The target is a VOC domain-containing protein from Myxococcia, possibly one domain of a longer chain.

Target sequence: MSSELFDRLGLGPIDQVSYVVENIDRALPNYEALFGPFDVSQNELPDCTIRGQAADCTLKMAIAHSGSMEIELIEVIEGETTHTEHLRAHGEGLHHVRFRVDDIDAKLPELQAEGFETLLYKRFSPEIAFAYVQTPDAIGGSVIELLQL

Starting binder: DDDDIKAMDKLIKILARLLDAFKSGKAPNKKDLKQIMMLIYRKYGYYANILIEKIKEAKSSGGSDSDEEEIEEMKEKLIKLKEMMVELEALMSN

Backbone model:
């Protein structure tokens, strides 16, 4: 990817690395050995858009910090998301890295024009939203997260 | 850093808009609000930890005037953030 395209996308540095696991309680002893203590929470996420369709999900999350980098584990409690797709295709492991964006609704069409595909979108307020986006095959087809906060 | 100060200012603006939305009857639903508050608490905790590290560094290396000024500015913004979070929690309980 050229430096000109990098500047056009304007995504900046990453601030989170996230793993999908089948069960957070089972995973924690191993991940805590590497990353230190995690804080666990569970949230219902109503009114997501998942692959263009209205859907709900419930995610259990564990968060640790490596300096300024968040380390996240995600277990899907209810629903079908990019995480459940990853588990079926690849098993447990690294799922995404996260970028911060100022305006997710402006950024998503720019990414789509470059071959990215929105997998999940959730807006909490005019100021706060996130999305999971699949990268093009040229970048390995992995997932990134955009967070407007 | 100036980037940390700007990020905290942005968070203060977000909280102010949430408080406004709550007072005007346009607050997000309870499930979304729970997630929003968790995100804000995590950011608050992150900046609180940065402040702690900056204070430790200033003490061990003999901090400069600009370090002390930055530390005081971060303290003021964290106090403001905490006050706003407390106000929002009180509104959520009603």

All structures and binding outcomes here are computational predictions, and none has been measured.

## Candidate 1: K10M+I14M+R17L+K31A

In the starting binder, our reference, K10 and R17 on helix 1 form salt bridges with the target's D102 and E127, while I14 rests against its E127, I128 and L149. On helix 2, K31 pairs with target E44.

The candidate underperforms in silico and is dropped. It docks differently, with the mutated helix 1 positions out of steady contact and A31 against target D7. Removing so much positive charge probably unmoors it from these acidic residues.

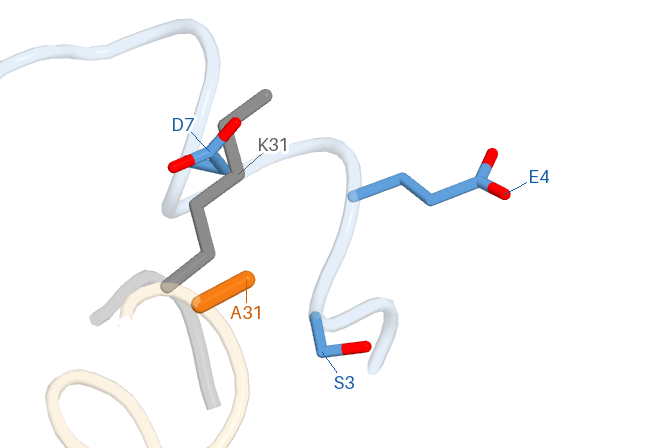
K31A near target S3, E4 and D7, with the old binder overlaid on the new pose; old side chains are gray, new ones orange and target residues blue. The close-ups each come from a single predicted structure, whose polar contacts are dashed; the text goes by what most predictions agree on, which may be fewer bonds.

## Candidate 2: K10M+I14V+L39W+R42Y

Alongside the binder's K10 and I14, this changes L39, which grazes target I128 and L149, and R42, which lies against target I63.

The combination is predicted to be very harmful, and no reliable binding pose emerges. The new aromatic rings may crowd helix 2 while helix 1 loses its grip, but there are no contacts to check this against.

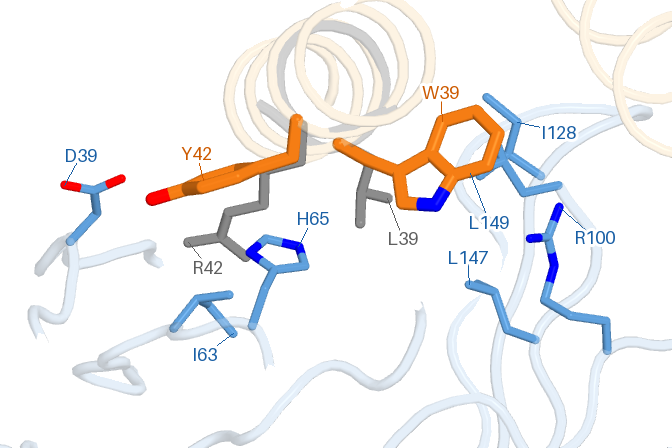
R42Y and L39W overlaid on the reference pose, near target I63, H65, I128 and L149.

## Candidate 3: R17N+K31Y+I36Y+R42V

The binder's R17 and K31 pair with target E127 and E44. Its I36 sits against target F124 and I128, and its R42 against I63.

In silico, this candidate underperforms badly and finds no convincing pose. Lost charge pairs and extra bulk at position 36 are both plausible causes.

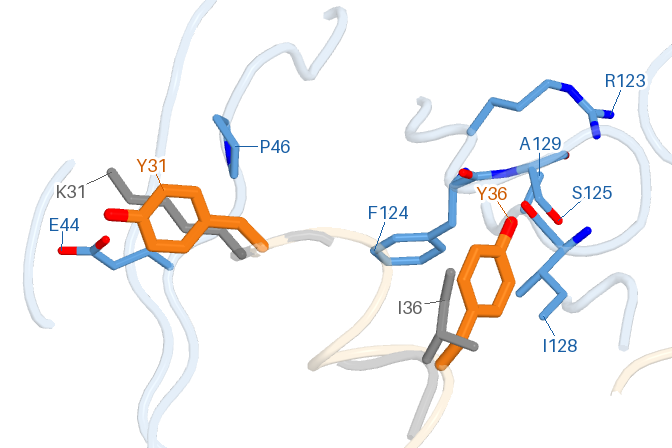
K31Y and I36Y overlaid on the reference pose, near target E44, P46, F124 and I128.

## Candidate 4: K10P+K31R+K34Q+Q35M

Besides the binder's K10 and K31, this replaces K34, which hydrogen-bonds to the backbone of target Q42. It also replaces Q35, which bonds to target N43 and touches L45 and F124.

These mutations are predicted to be harmful. R31 keeps the salt bridge and M35 additionally reaches target M61, but P10 loses contact and Q34 gives up the backbone bond. Those losses may outweigh any gain, particularly as proline tends to disrupt helices.

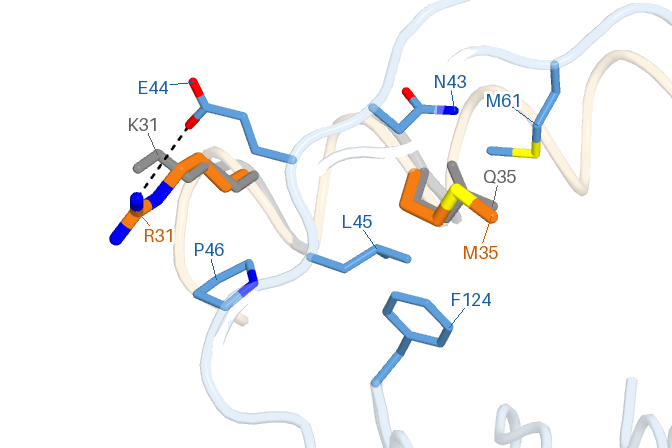
Q35M and K31R beside target N43, E44, L45, M61 and F124.

## Candidate 5: Q35M+K43Q

The binder's Q35 is a polar residue beside the target's greasy L45 and F124. Its K43 touches target L149 and sits close to R100, another positive charge.

The pair outperforms the reference in silico by a wide margin and becomes the new reference. M35 fills the patch formed by target N43, L45, M61 and F124, while Q43 hydrogen-bonds to R100. Binder R42 also gains a salt bridge to target E72. Better hydrophobic packing and relief of charge repulsion probably both contribute, though their shares are unknown.

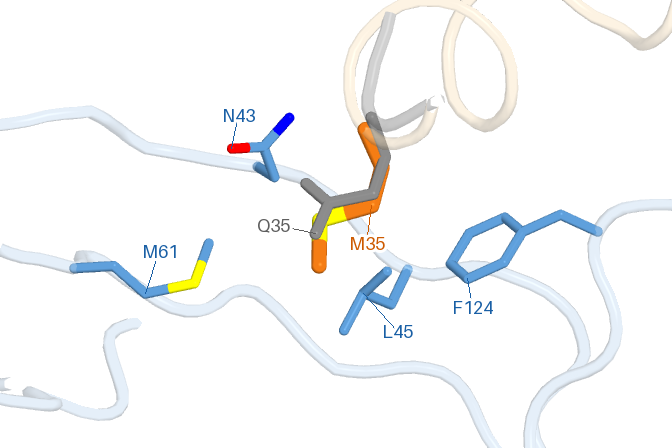
Q35M among target N43, L45, M61 and F124.

## Candidate 6: L11F+K31Q

Binder L11 leans on target L149. K31 lies along target E44 and P46, forming its salt bridge with the former.

The change is predicted to be harmless but brings no gain, so the reference stays. F11 only skims L149, while Q31 keeps the packing and hydrogen-bonds to E44. A neutral polar partner seems adequate for this glutamate.

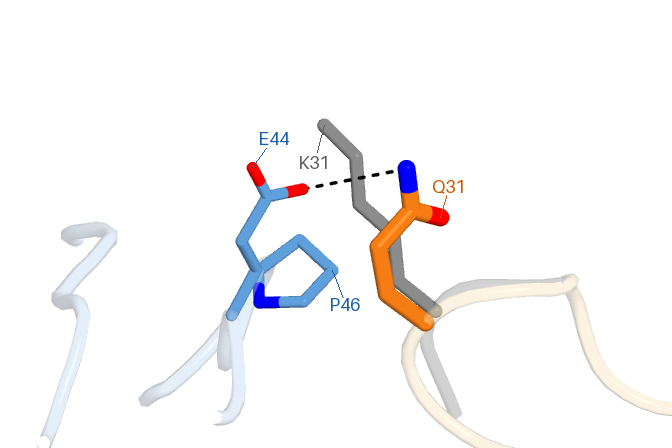
K31Q beside target E44 and P46.

## Candidate 7: D3P+R42N

The binder's D3 is in a loop with no steady target contact. R42 touches target I63 and forms salt bridges with E70 and E72, but also lies near the positive R98.

In silico, the candidate comes out about level and is not kept. P3 stays clear of the target, and N42 only brushes its I63, H65 and E70. Losing the repulsion may offset losing the attractions.

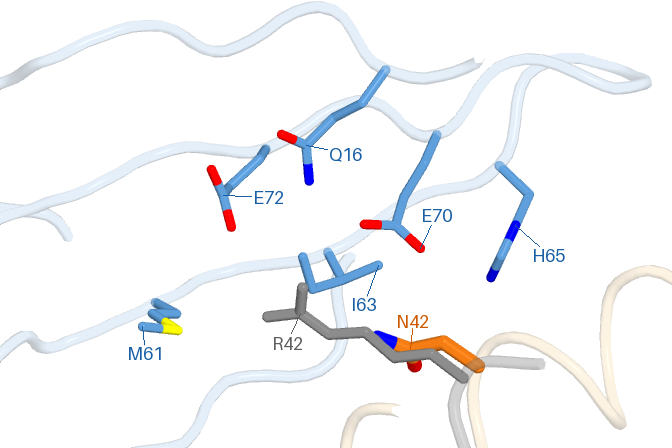
R42N near target I63, H65, E70 and E72.

## Candidate 8: K31R+K34V

Both lysines face the same target strand, with binder K31 pairing with E44 and binder K34 bonding to the backbone of Q42.

Together, the mutations are predicted to be strongly harmful. R31 preserves its contacts, whereas V34 loses the hydrogen bond and hardly reaches target N43. Suspicion falls on valine, which is short, nonpolar and poorly suited to helices.

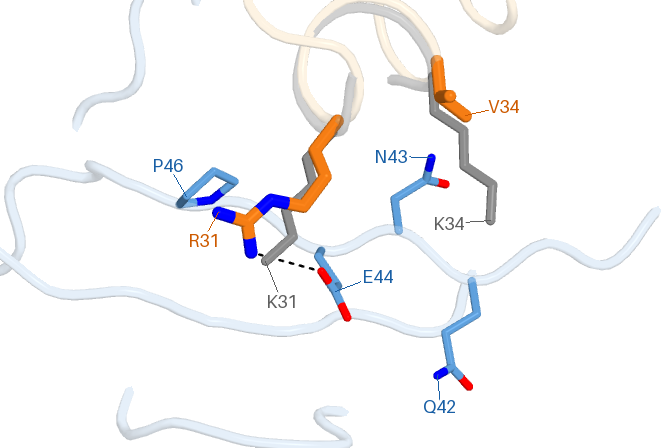
K31R and K34V along target Q42, N43, E44 and P46.

## Candidate 9: K10Y+R17G+N29L+D32E

The binder's K10 bonds to the backbone of target L149, and R17 pairs with E127. Its loop residue N29 grazes target P46, while D32 pairs with K122 and touches F124.

This set underperforms heavily in silico, and the pose shifts. E32 keeps its salt bridge and Y10 rests on target E127 and L149, but G17 and L29 have no steady contact. Losing polar anchors and introducing a flexible glycine could both loosen helix 1.

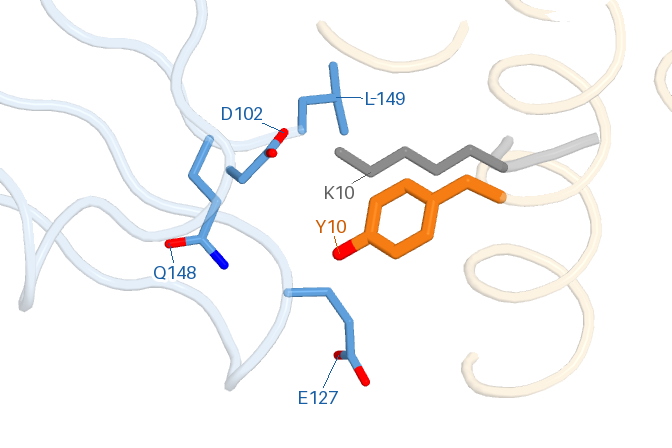
K10Y near target D102, E127 and L149.

## Candidate 10: R17K+Q43Y

Binder R17 pairs with target E127, and binder Q43 bonds to target R100 while touching L149.

The predicted effect is harmful. Yet K17 keeps the salt bridge, and Y43 hydrogen-bonds to target D15, R98 and R100 while resting against L147 and L149. The contacts don't explain the result, a reminder that a busier interface need not be a better one.

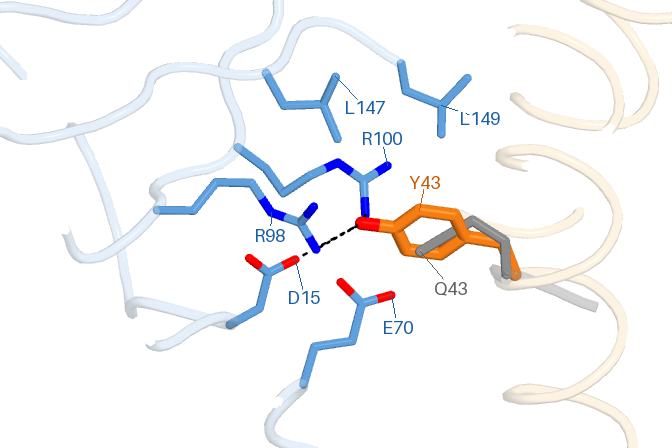
Q43Y among target D15, R98, R100, L147 and L149.

## Candidate 11: R17N+R42W

Each of these binder arginines meets acidic target residues, R17 at E127 and R42 at E70 and E72.

The candidate falls far short of the reference in silico. N17 retains only a hydrogen bond to E127, while W42 bonds to target D39 and lies over M61 and I63. Since position 42 lost its charge without harm in candidate 7, the likelier problems are tryptophan's bulk or the missing charge at 17.

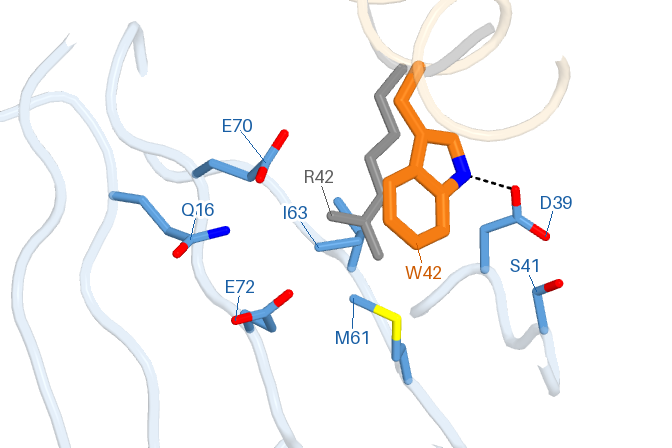
R42W near target D39, M61, I63, E70 and E72.

## Candidate 12: K31P+I36L

On helix 2, the binder's K31 meets target E44 and P46, and I36 meets target F124 and I128.

This pair is predicted to be harmful. The packing partners stay the same, but P31 offers E44 neither a charge nor a hydrogen bond. Binder M38 also loses target M61, and R42 loses E72, suggesting that the helix sits less well.

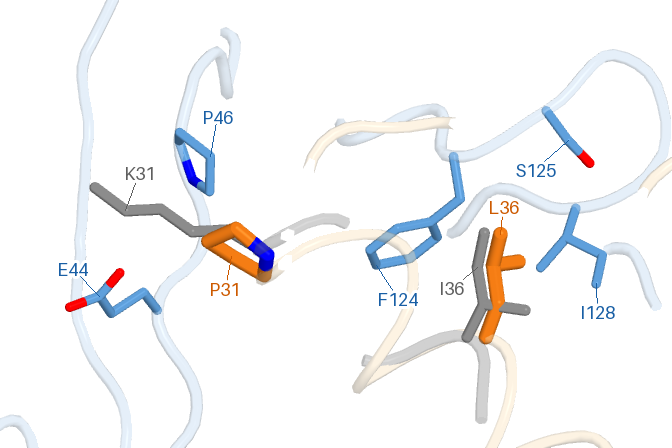
K31P and I36L beside target E44, P46, F124 and I128.

## Candidate 13: K34I+M35K

Binder K34 supplies the bond to the target's Q42 backbone, and M35 occupies the patch around target L45, M61 and F124.

In silico, the candidate underperforms severely, with no dependable pose. A likely reason is that the chemistry is reversed, with a greasy residue replacing a hydrogen-bond donor and a charge placed at a hydrophobic site.

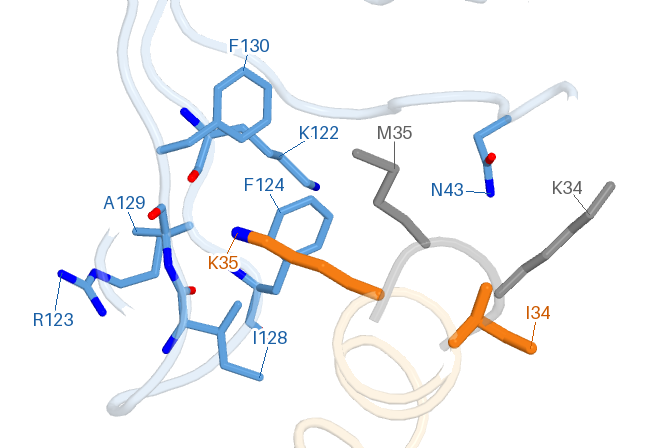
M35K and K34I overlaid on the reference pose, near target N43, K122 and F124.

## Candidate 14: N29V+R42K

The binder's N29 lightly touches target P46, while R42 spans target E70 and E72 near R98.

The mutations are predicted to be harmful. V29 loses contact, and K42 keeps E70 but not E72, remaining close to R98. Lysine may retain arginine's repulsion with less of its attraction, although packing also loosens at binder K10, K31 and I36.

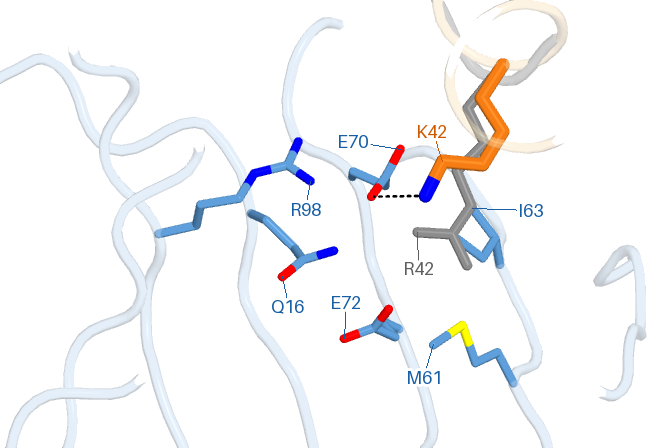
R42K near target I63, E70, E72 and R98.

## Candidate 15: K31H+M35E

Binder K31 pairs with target E44, and M35 nestles among target N43, L45, M61 and F124.

This candidate underperforms in silico. H31 hydrogen-bonds to E44, much as glutamine did without harm. E35 bonds to N43 and touches F124 but lets go of L45 and M61, making lost hydrophobic packing the more probable cause.

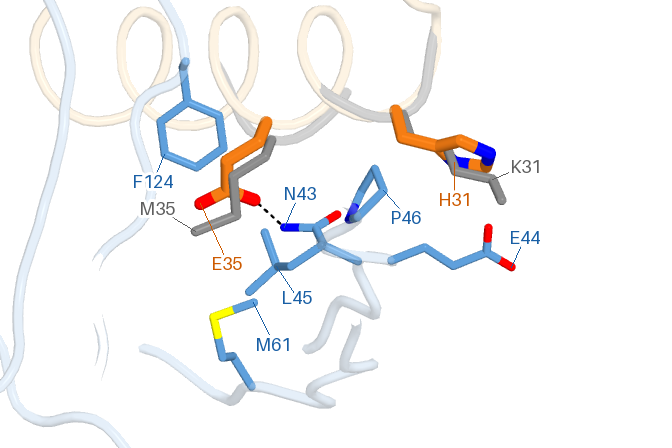
M35E and K31H beside target N43, E44, L45, M61 and F124.

## Candidate 16: I14L+D32L+M35N+Y46V

The binder's I14 touches target E127, I128 and L149, and D32 pairs with K122. M35 covers the hydrophobic patch, while Y46 rests on target S68.

The prediction is that these are very harmful. L14 loses L149, L32 loses the salt bridge, and V46 only skims target H65. N35 bonds to the target's E44 backbone but no longer reaches L45 or M61. The damage is probably spread over several positions.

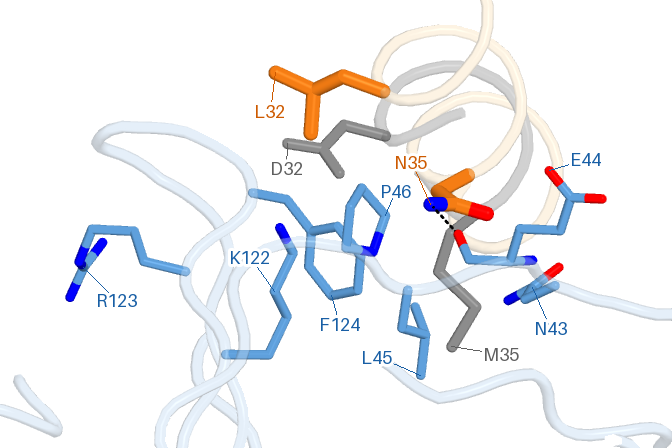
M35N and D32L near target E44, L45, K122 and F124.

## Candidate 17: L18H+Y46S

Binder L18, on helix 1, has no steady target contact. Y46, on helix 2, lies against target S68.

The pair is predicted to be helpful and becomes the reference. H18 hydrogen-bonds to target S125 and fits against E127 and I128, while S46 bonds to target H65. Both sites offer polar partners that the old residues left unused, so either mutation could be responsible.

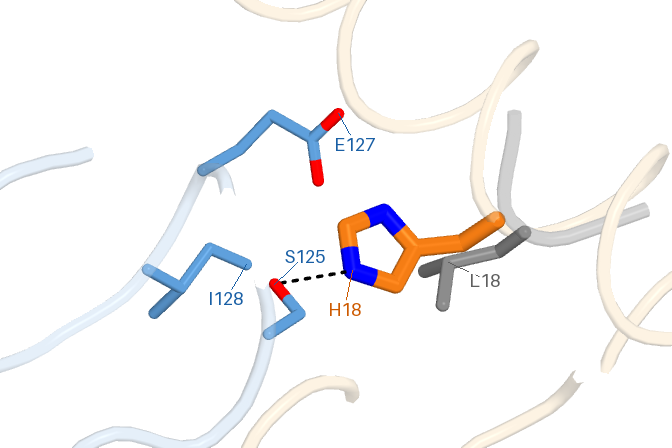
L18H beside target S125, E127 and I128.

## Candidate 18: D4P+A21R+R42N+A48S

The binder's D4, A21 and A48 make no steady target contact. R42 pairs with target E70 and E72 near R98, touches I63 and bonds to H65 through its own backbone.

This candidate outperforms the reference in silico and is kept. R21 reaches target P126 and forms a salt bridge with E127. N42 sheds the charge interactions but keeps the packing and backbone bond, and binder S46 now also engages target S68. P4 and S48 stay off the interface. Since R42N brought no gain in candidate 7, R21 is a plausible source of the improvement, though it was not tried alone.

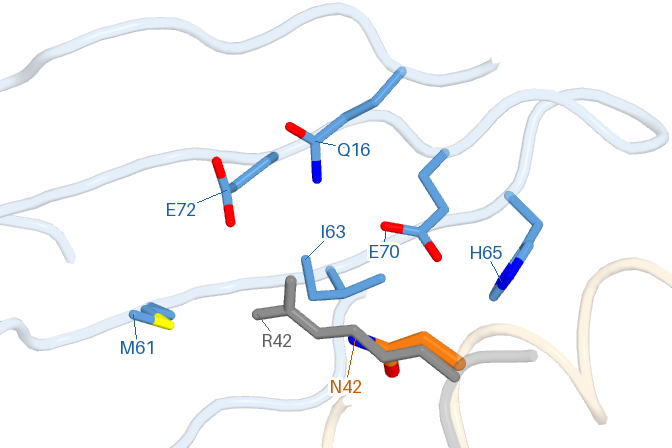
R42N beside target I63, H65, E70 and E72.

## What this target wants

The best design is candidate 18, predicted to be far better than the start and to have a confidently modelled interface. It carries D4P+L18H+A21R+Q35M+R42N+K43Q+Y46S+A48S.

Final binder: DDDPIKAMDKLIKILARHLDRFKSGKAPNKKDLKMIMMLIYNQYGSYSNILIEKIKEAKSSGGSDSDEEEIEEMKEKLIKLKEMMVELEALMSN

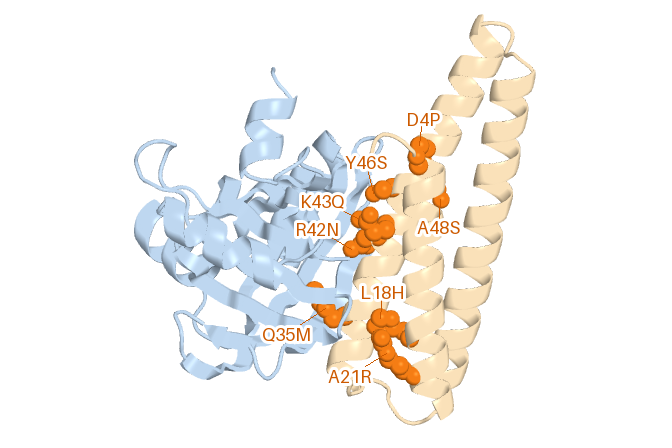
The final complex, with the target pale blue, the binder pale orange and side chains that differ from the start shown as orange spheres.

Because mutations always came in groups, the preferences at individual positions are inferences. The predictions favor a hydrophobic core, with binder M35 against target L45, M61 and F124, and binder I14 and I36 around target I128.

On helix 1, they favor positive charges at 10, 17 and 21, facing target D102 and E127, and a histidine at 18 to bond with target S125. On helix 2, they favor lysine or glutamine at 31 for target E44, aspartate at 32 for K122, and lysine at 34 for the Q42 backbone. Further along, neutral polar residues fit well: the binder's N42 by target I63 and E70, its Q43 by R100, and its S46 by H65 and S68.

The predictions argue against polar or charged residues at binder position 35, losing the lysine at 34, and stripping helix 1 of its positive charges. A positive charge facing target R100 also looks unfavorable, and every candidate with a large aromatic residue at binder position 36, 39, 42 or 43 underperforms in silico.